# Interface edits in a minibinder against a SiaC family protein

The target was a bacterial SiaC family regulatory phosphoprotein domain-containing protein.

Target sequence: MIMQQVEIEATYRSPHVIFNLEDNKFSFEGNSILVNVDEFYDPLLNWMDEYVKRKSKGEVEIVFDIEYTNLASAKRLVFFLYRLKELQDKGVAVKVYWRYYSNDSDAYEMGQDFAQMLELPIQFLQYEKLKKREIWSD

Starting binder, the initial reference: REALRRLIERIAADGGGSLRTTLRLWRAVREVSGDARRIRRLALEVFRRSDDAEELFRLAIEEIRRFLA

Folding the sequences together gives this model.
Amino acid sequence: MIMQQVEIEATYRSPHVIFNLEDNKFSFEGNSILVNVDEFYDPLLNWMDEYVKRKSKGEVEIVFDIEYTNLASAKRLVFFLYRLKELQDKGVAVKVYWRYYSNDSDAYEMGQDFAQMLELPIQFLQYEKLKKREIWSD
Amino acid sequence: REALRRLIERIAADGGGSLRTTLRLWRAVREVSGDARRIRRLALEVFRRSDDAEELFRLAIEEIRRFLA
Repeated sequence: MIMQQVEIEATYRSPHVIFNLEDNKFSFEGNSILVNVDEFYDPLLNWMDEYVKRKSKGEVEIVFDIEYTNLASAKRLVFFLYRLKELQDKGVAVKVYWRYYSNDSDAYEMGQDFAQMLELPIQFLQYEKLKKREIWSD
Repeated sequence: REALRRLIERIAADGGGSLRTTLRLWRAVREVSGDARRIRRLALEVFRRSDDAEELFRLAIEEIRRFLA
């Protein structure tokens, strides 16, 4: 099966998602306050399982820039991050960035808790709302 | 090891589980166990059982008690 790249437009309740196979740059941006979280996340988790099977070397970069998250979404993000840890354990260079607003200590602490639980190094990138940059700028 | 068991029982008696408390509980077990990969897998298996924060906390305590037995 040939893997397809992923792009899912954001809604008020679900994030913008990019899994770009040309440069191995992935991102989640926006909000995740879905009620039916499995419908949104199961395809992404399954996609990531296949990616982990096929990726044996090189690197991947992923940015998480999520402002509001309910518990059900947070669990699925942990499941996603676990797959990144498996990829790292295989020897792939996994670079994880966690963007958060300077006054959002809850987002910062959530990322810290995920990183510590999984032993997945995460680089934290603080920003101000009026100076926010695009995730993937040229 | 005995200190971890006492800590787990104290946390269980306090109740009031949250996702953050549950994650920190699993981290503590992972740091002591010497088998980080197994503990991560066990934690994820438990997380799959419920979307309720209090239930996840109780399930985590039960599994950790079993692990430490």

All structures and binding outcomes were predicted by computer modelling rather than measured.

## 1. Candidate R37Y

With R37Y, predicted binding was essentially unaffected, and the reference was retained. Binder R37, in helix 3, had formed a salt bridge with target D89, whereas tyrosine only grazed target Y82. The bridge therefore appeared dispensable.

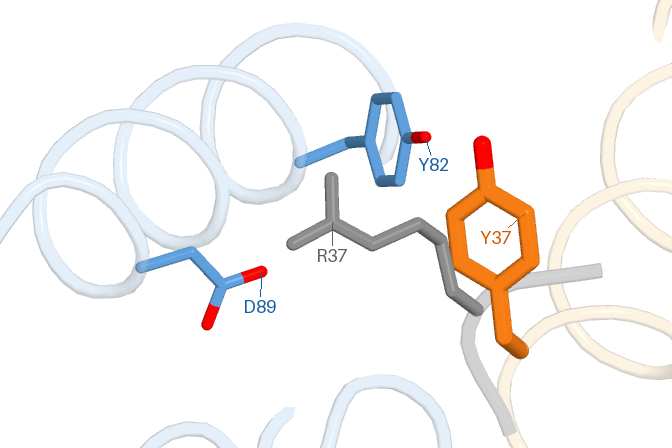
R37Y, with the old side chain in gray, the new one in orange, and target Y82 and D89 in blue. These views use one predicted model apiece and draw its polar contacts as dashes; the text counts only contacts that most of the models share.

## 2. Candidate R30E/L44I

R30E/L44I was predicted to give a poorer binder than the reference. Binder R30, in helix 2, had hydrogen-bonded to the backbone of target Q116 and M117 and paired with E119. Binder L44, in helix 3, had rested against target F79 and Y82. The candidate could not be placed reliably. Glutamate may have been repelled by target E119, but this comparison did not separate the edits.

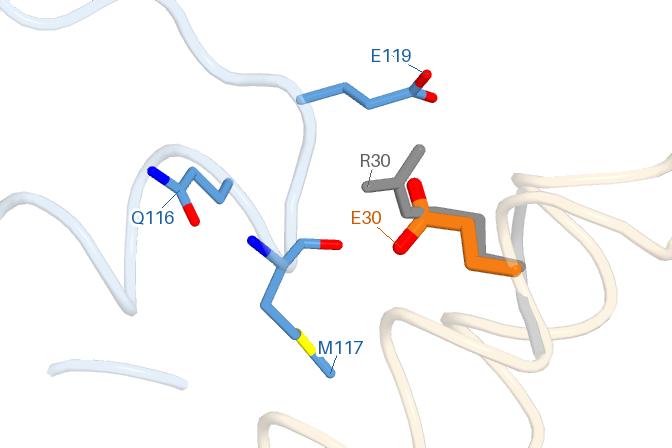
R30E, overlaid on the reference pose, with target Q116, M117 and E119.

## 3. Candidate D51Y

The D51Y variant was dropped for weaker predicted binding. Binder D51, in a loop, had formed salt bridges with target K75 and R76. No dependable pose emerged for the candidate, plausibly because neutral tyrosine could not complement this basic patch.

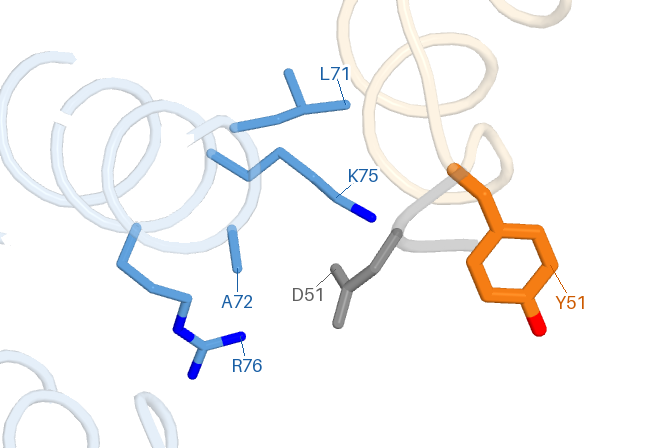
D51Y with target L71, A72, K75 and R76.

## 4. Candidate D52G

With D52G, modelled binding suffered, and the binder's placement became uncertain. Binder D52 had only brushed target L71, so its contacts did not explain the loss. Glycine may have loosened the loop carrying binder S50 and D51.

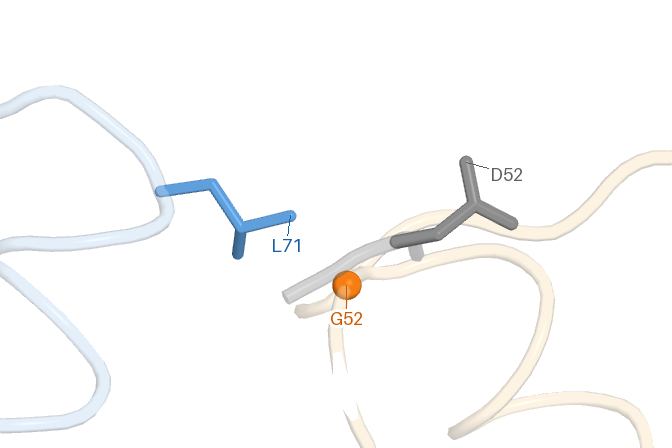
D52G beside target L71.

## 5. Candidate S50L

S50L yielded a binder expected to be weaker than the reference. Binder S50 had made a backbone hydrogen bond with target K75, and the candidate had no well-defined pose. A bulky, nonpolar leucine may have disturbed the loop geometry supporting that bond.

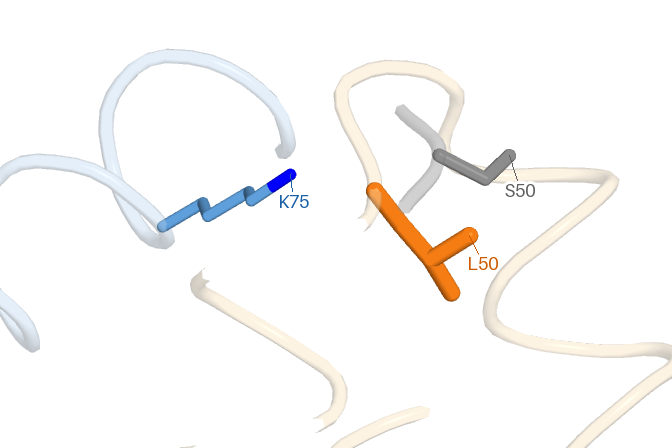
S50L beside target K75.

## 6. Candidate R48S

The R48S variant brought no predicted gain or loss and was set aside. Binder R48, in helix 3, had lain against target F79, near the like charge of target R83. Serine made only glancing contact with target K75 and F79, so relief of repulsion may have offset the lost packing.

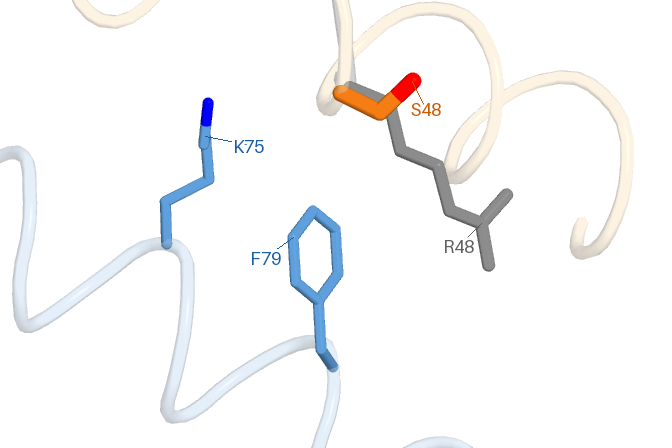
R48S with target K75 and F79.

## 7. Candidate F47W

For F47W, computed binding declined. Binder F47, in helix 3, had packed against target K75 and F79 and made a backbone hydrogen bond with K75. The candidate's pose was unresolved, and the larger indole ring may not have fitted the available space.

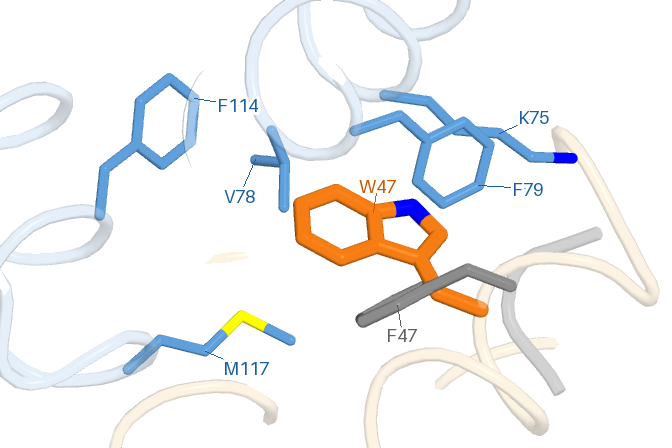
F47W among target K75, V78, F79, F114 and M117.

## 8. Candidate L23V

L23V was predicted to be on par with the reference and was not adopted. Binder L23, in helix 2, had contacted target F114 and M117. Valine kept M117 but exchanged F114 for target D113, while binder F47 gained contact with M117. The site seemed to tolerate a smaller hydrophobic residue.

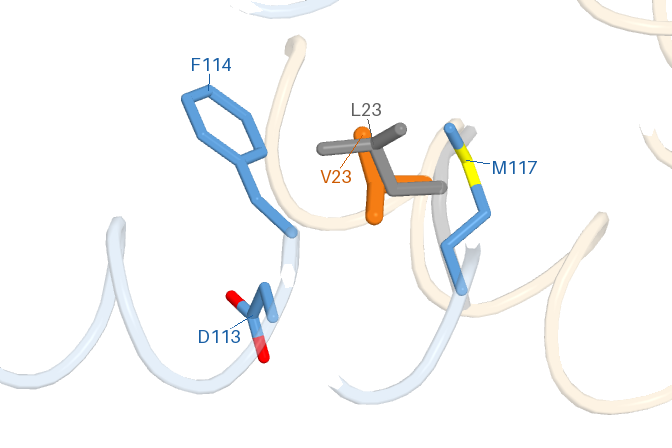
L23V with target D113, F114 and M117.

## 9. Candidate R20L/D51R

The R20L/D51R variant was rejected, as it was predicted to bind less well. Binder R20, in helix 2, had formed salt bridges with target E109 and D113, and binder D51 with target K75 and R76. No reliable complex was obtained. Either removing the first charge or reversing the second beside a basic patch could have been responsible.

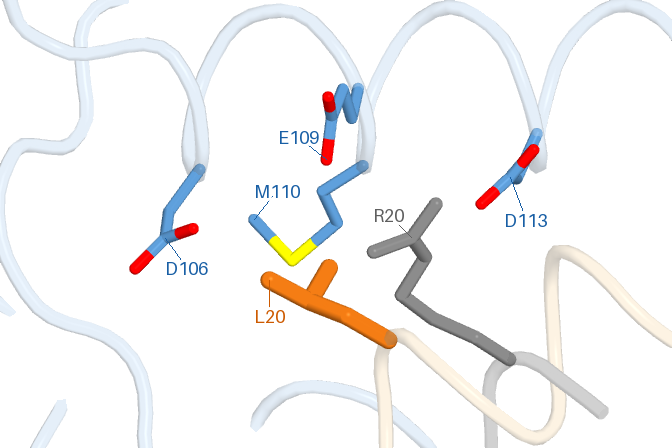
R20L with target D106, E109, M110 and D113.

## 10. Candidate R30F/S50N

With R30F/S50N, predicted binding weakened, and the pose was indeterminate. Phenylalanine could not reproduce the bonds from binder R30 to target E119 and the backbone of Q116 and M117. Asparagine may also have altered the binder loop near target K75, but neither edit was isolated.

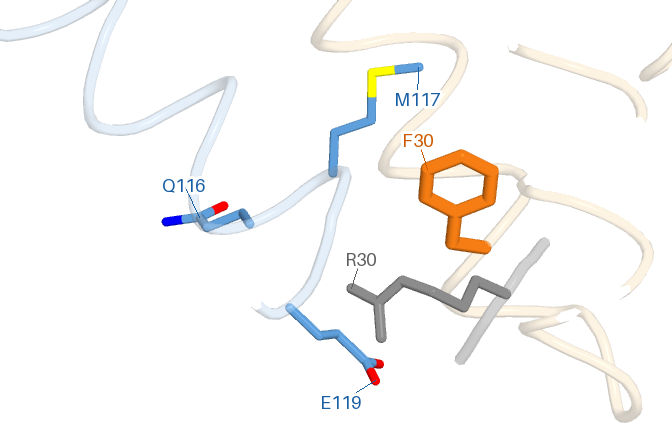
R30F with target Q116, M117 and E119.

## 11. Candidate L23M

L23M gave a binder expected to match the reference, which stayed in place. Methionine preserved the contacts with target F114 and M117 and added D113, while binder F47 again reached target M117. As with valine, the rearranged packing offered no apparent advantage.

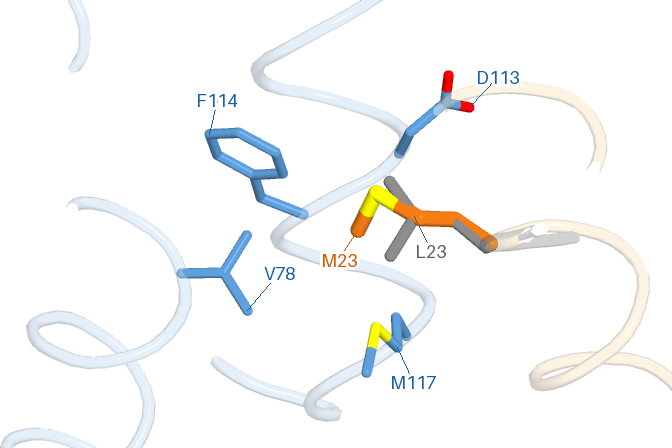
L23M with target V78, D113, F114 and M117.

## 12. Candidate L44I

The L44I variant was kept for better predicted binding and became the reference. Like leucine, isoleucine lay against target F79 and Y82, so the contacts alone did not explain the gain. Its branching may have fitted the aromatic surface better. The result also implicated R30E in the decline of candidate 2.

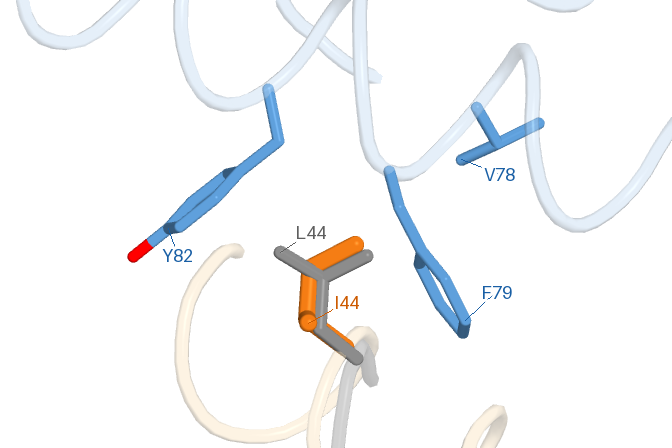
L44I with target V78, F79 and Y82.

## 13. Candidate R48D

With R48D, modelled binding was about the same, and the edit was not carried forward. Aspartate maintained contact with target F79 and removed the positive charge near target R83, without forming a salt bridge. Together with R48S, this suggested that charge mattered little at binder position 48.

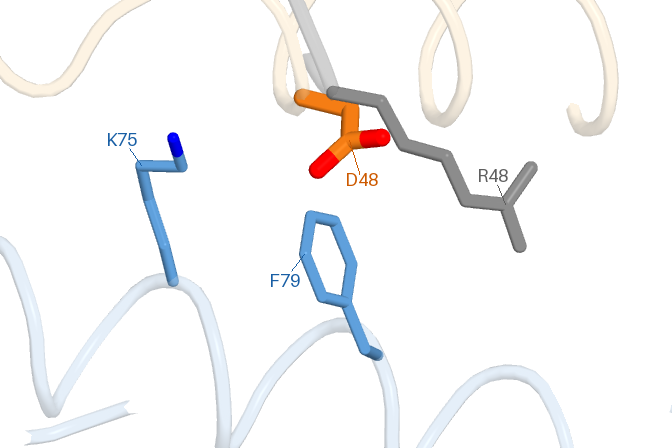
R48D with target K75 and F79.

## 14. Candidate S50A

S50A was predicted to make a far poorer binder than the reference. With no trustworthy pose, the fate of the backbone hydrogen bond to target K75 was unknown. Because alanine is small, bulk alone could not explain the losses at this position. The serine hydroxyl, also absent in S50L, may have helped shape the loop.

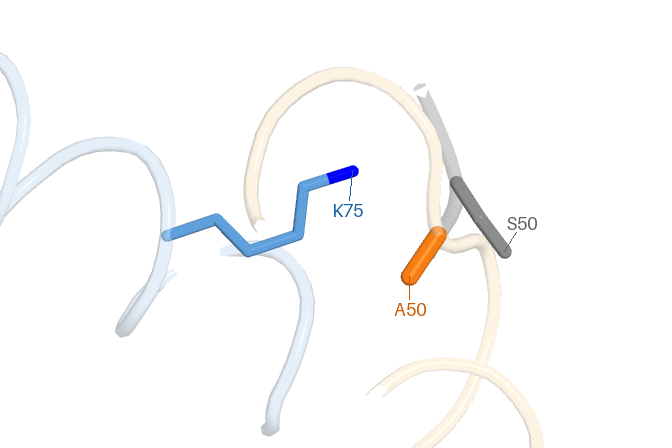
S50A beside target K75.

## 15. Candidate F47Y

The F47Y variant was discarded, with much weaker computed binding. In the reference, binder F47 touched target K75, F79 and M117, but the candidate could not be positioned with confidence. Tyrosine, like tryptophan, adds size and a polar group, either of which may have suited this largely nonpolar site poorly.

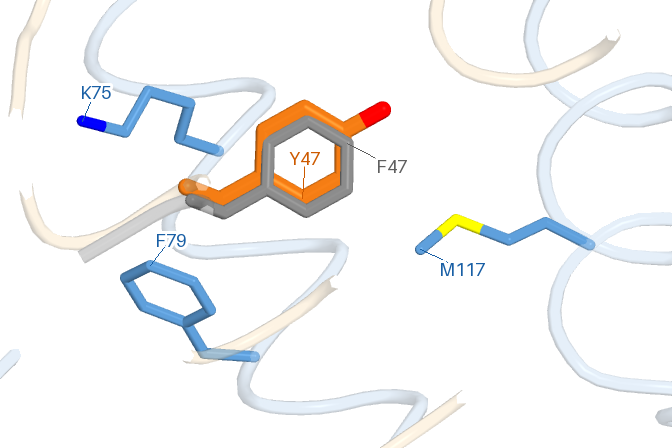
F47Y with target K75, F79 and M117.

## 16. Candidate R20L

With R20L alone, predicted binding suffered. Leucine touched target D113 but lost arginine's salt bridges to E109 and D113. Binder R24 gained a bridge to target E109, which apparently did not compensate for placing a nonpolar side chain against an acidic surface.

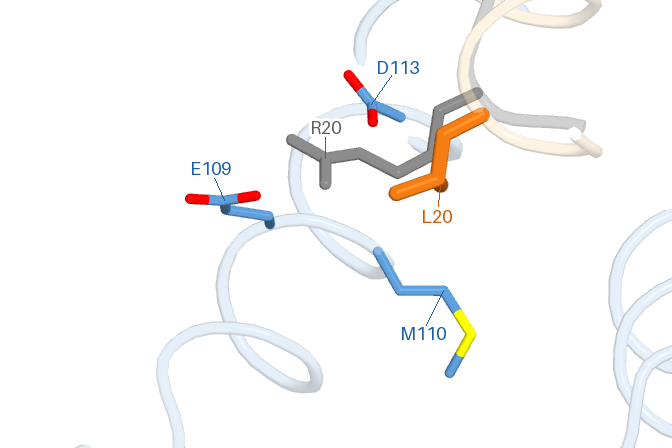
R20L with target E109, M110 and D113.

## 17. Candidate R20S/F47L

R20S/F47L produced a binder predicted to be far better, and it became the reference, with L44I retained. Binder S20 hydrogen-bonded to target D113 in place of arginine's salt bridges. Binder L47 kept the backbone hydrogen bond with target K75 and the contact with F79, but no longer packed against K75 or M117.

Serine may have provided the polar partner that leucine at binder position 20 could not, and the smaller residue at 47 may have eased crowding. Neither edit was tested alone, so the gain could be assigned only to the pair.

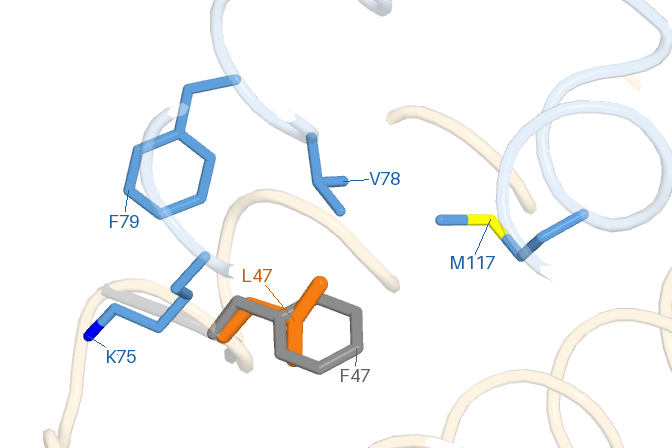
F47L with target K75, V78, F79 and M117.

## 18. Candidate D52F

The D52F variant was dropped because predicted binding fell sharply, leaving no credible pose. The marginal contact between binder D52 and target L71 again offered no explanation. Since glycine and phenylalanine were both unfavorable, aspartate may have contributed through loop conformation or its negative charge.

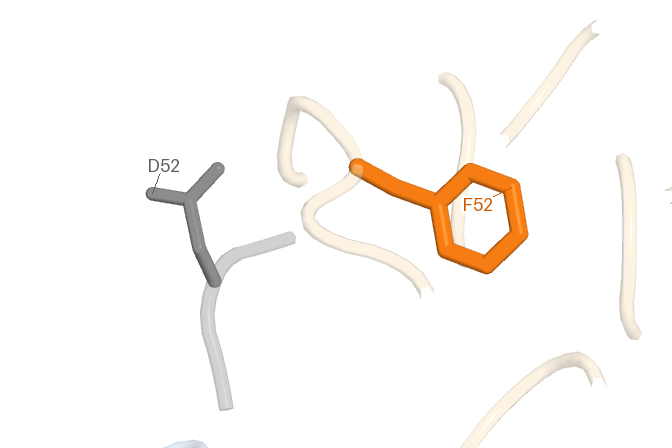
D52F overlaid on the reference pose, with no target residue near enough to be drawn.

## 19. Candidate R40I

With R40I, predicted binding improved, and the edit was carried forward. Binder R40, in helix 3, had contacted target K85 and L118 and formed salt bridges with D89 and E119, but its charge lay close to that of K85. Isoleucine instead packed against target Y82 and L118. Nonpolar packing and relief of repulsion may have outweighed the lost bridges.

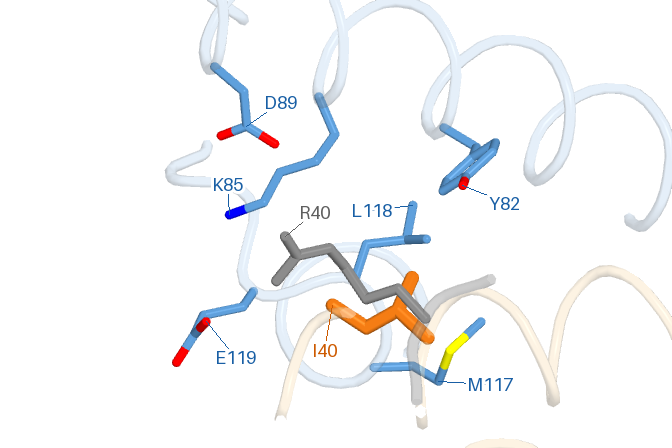
R40I with target Y82, K85, D89, M117, L118 and E119.

## Final design

The best design was candidate 19, which carried R20S/R40I/L44I/F47L. It had a confidently modelled interface and was predicted to bind far better than the starting binder.

Final sequence: REALRRLIERIAADGGGSLSTTLRLWRAVREVSGDARRIIRLAIEVLRRSDDAEELFRLAIEEIRRFLA

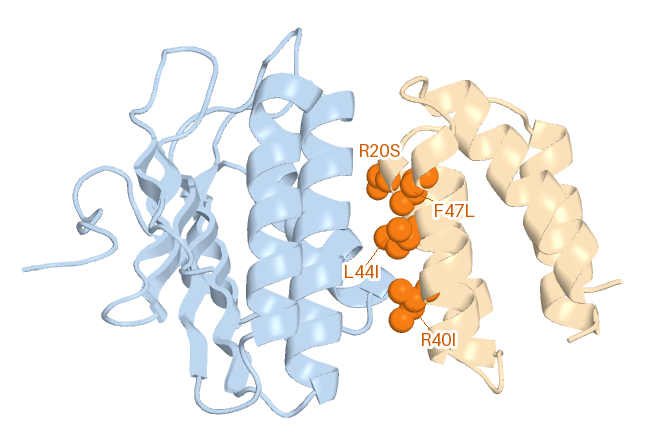
The final complex, with the target in pale blue, the binder in pale orange and the side chains that differ from the start as orange spheres.

## What the predictions favored

Along binder helix 3, the predictions favored medium-sized aliphatic side chains, with I40, I44 and L47 covering target F79, Y82 and L118. Binder L23, W26 and A43 extended this packing over target M117. Position 23 also tolerated valine or methionine, and the edits at binder positions 37 and 48 made little difference.

Around this core, the preferred side chains were polar and matched the target locally. Binder S20, introduced together with L47, joined R24 in engaging target D113. Binder R27 hydrogen-bonded to target Q116, and binder R30 linked the neighboring target backbone and E119. The binder loop fared best with S50, D51 and D52 intact, presenting an acidic side chain to target K75 and R76.

The predictions argued against replacing any of these loop residues, enlarging binder position 47 to tyrosine or tryptophan, or placing leucine at position 20. They also disfavored removing binder R30, although that evidence came only from paired edits.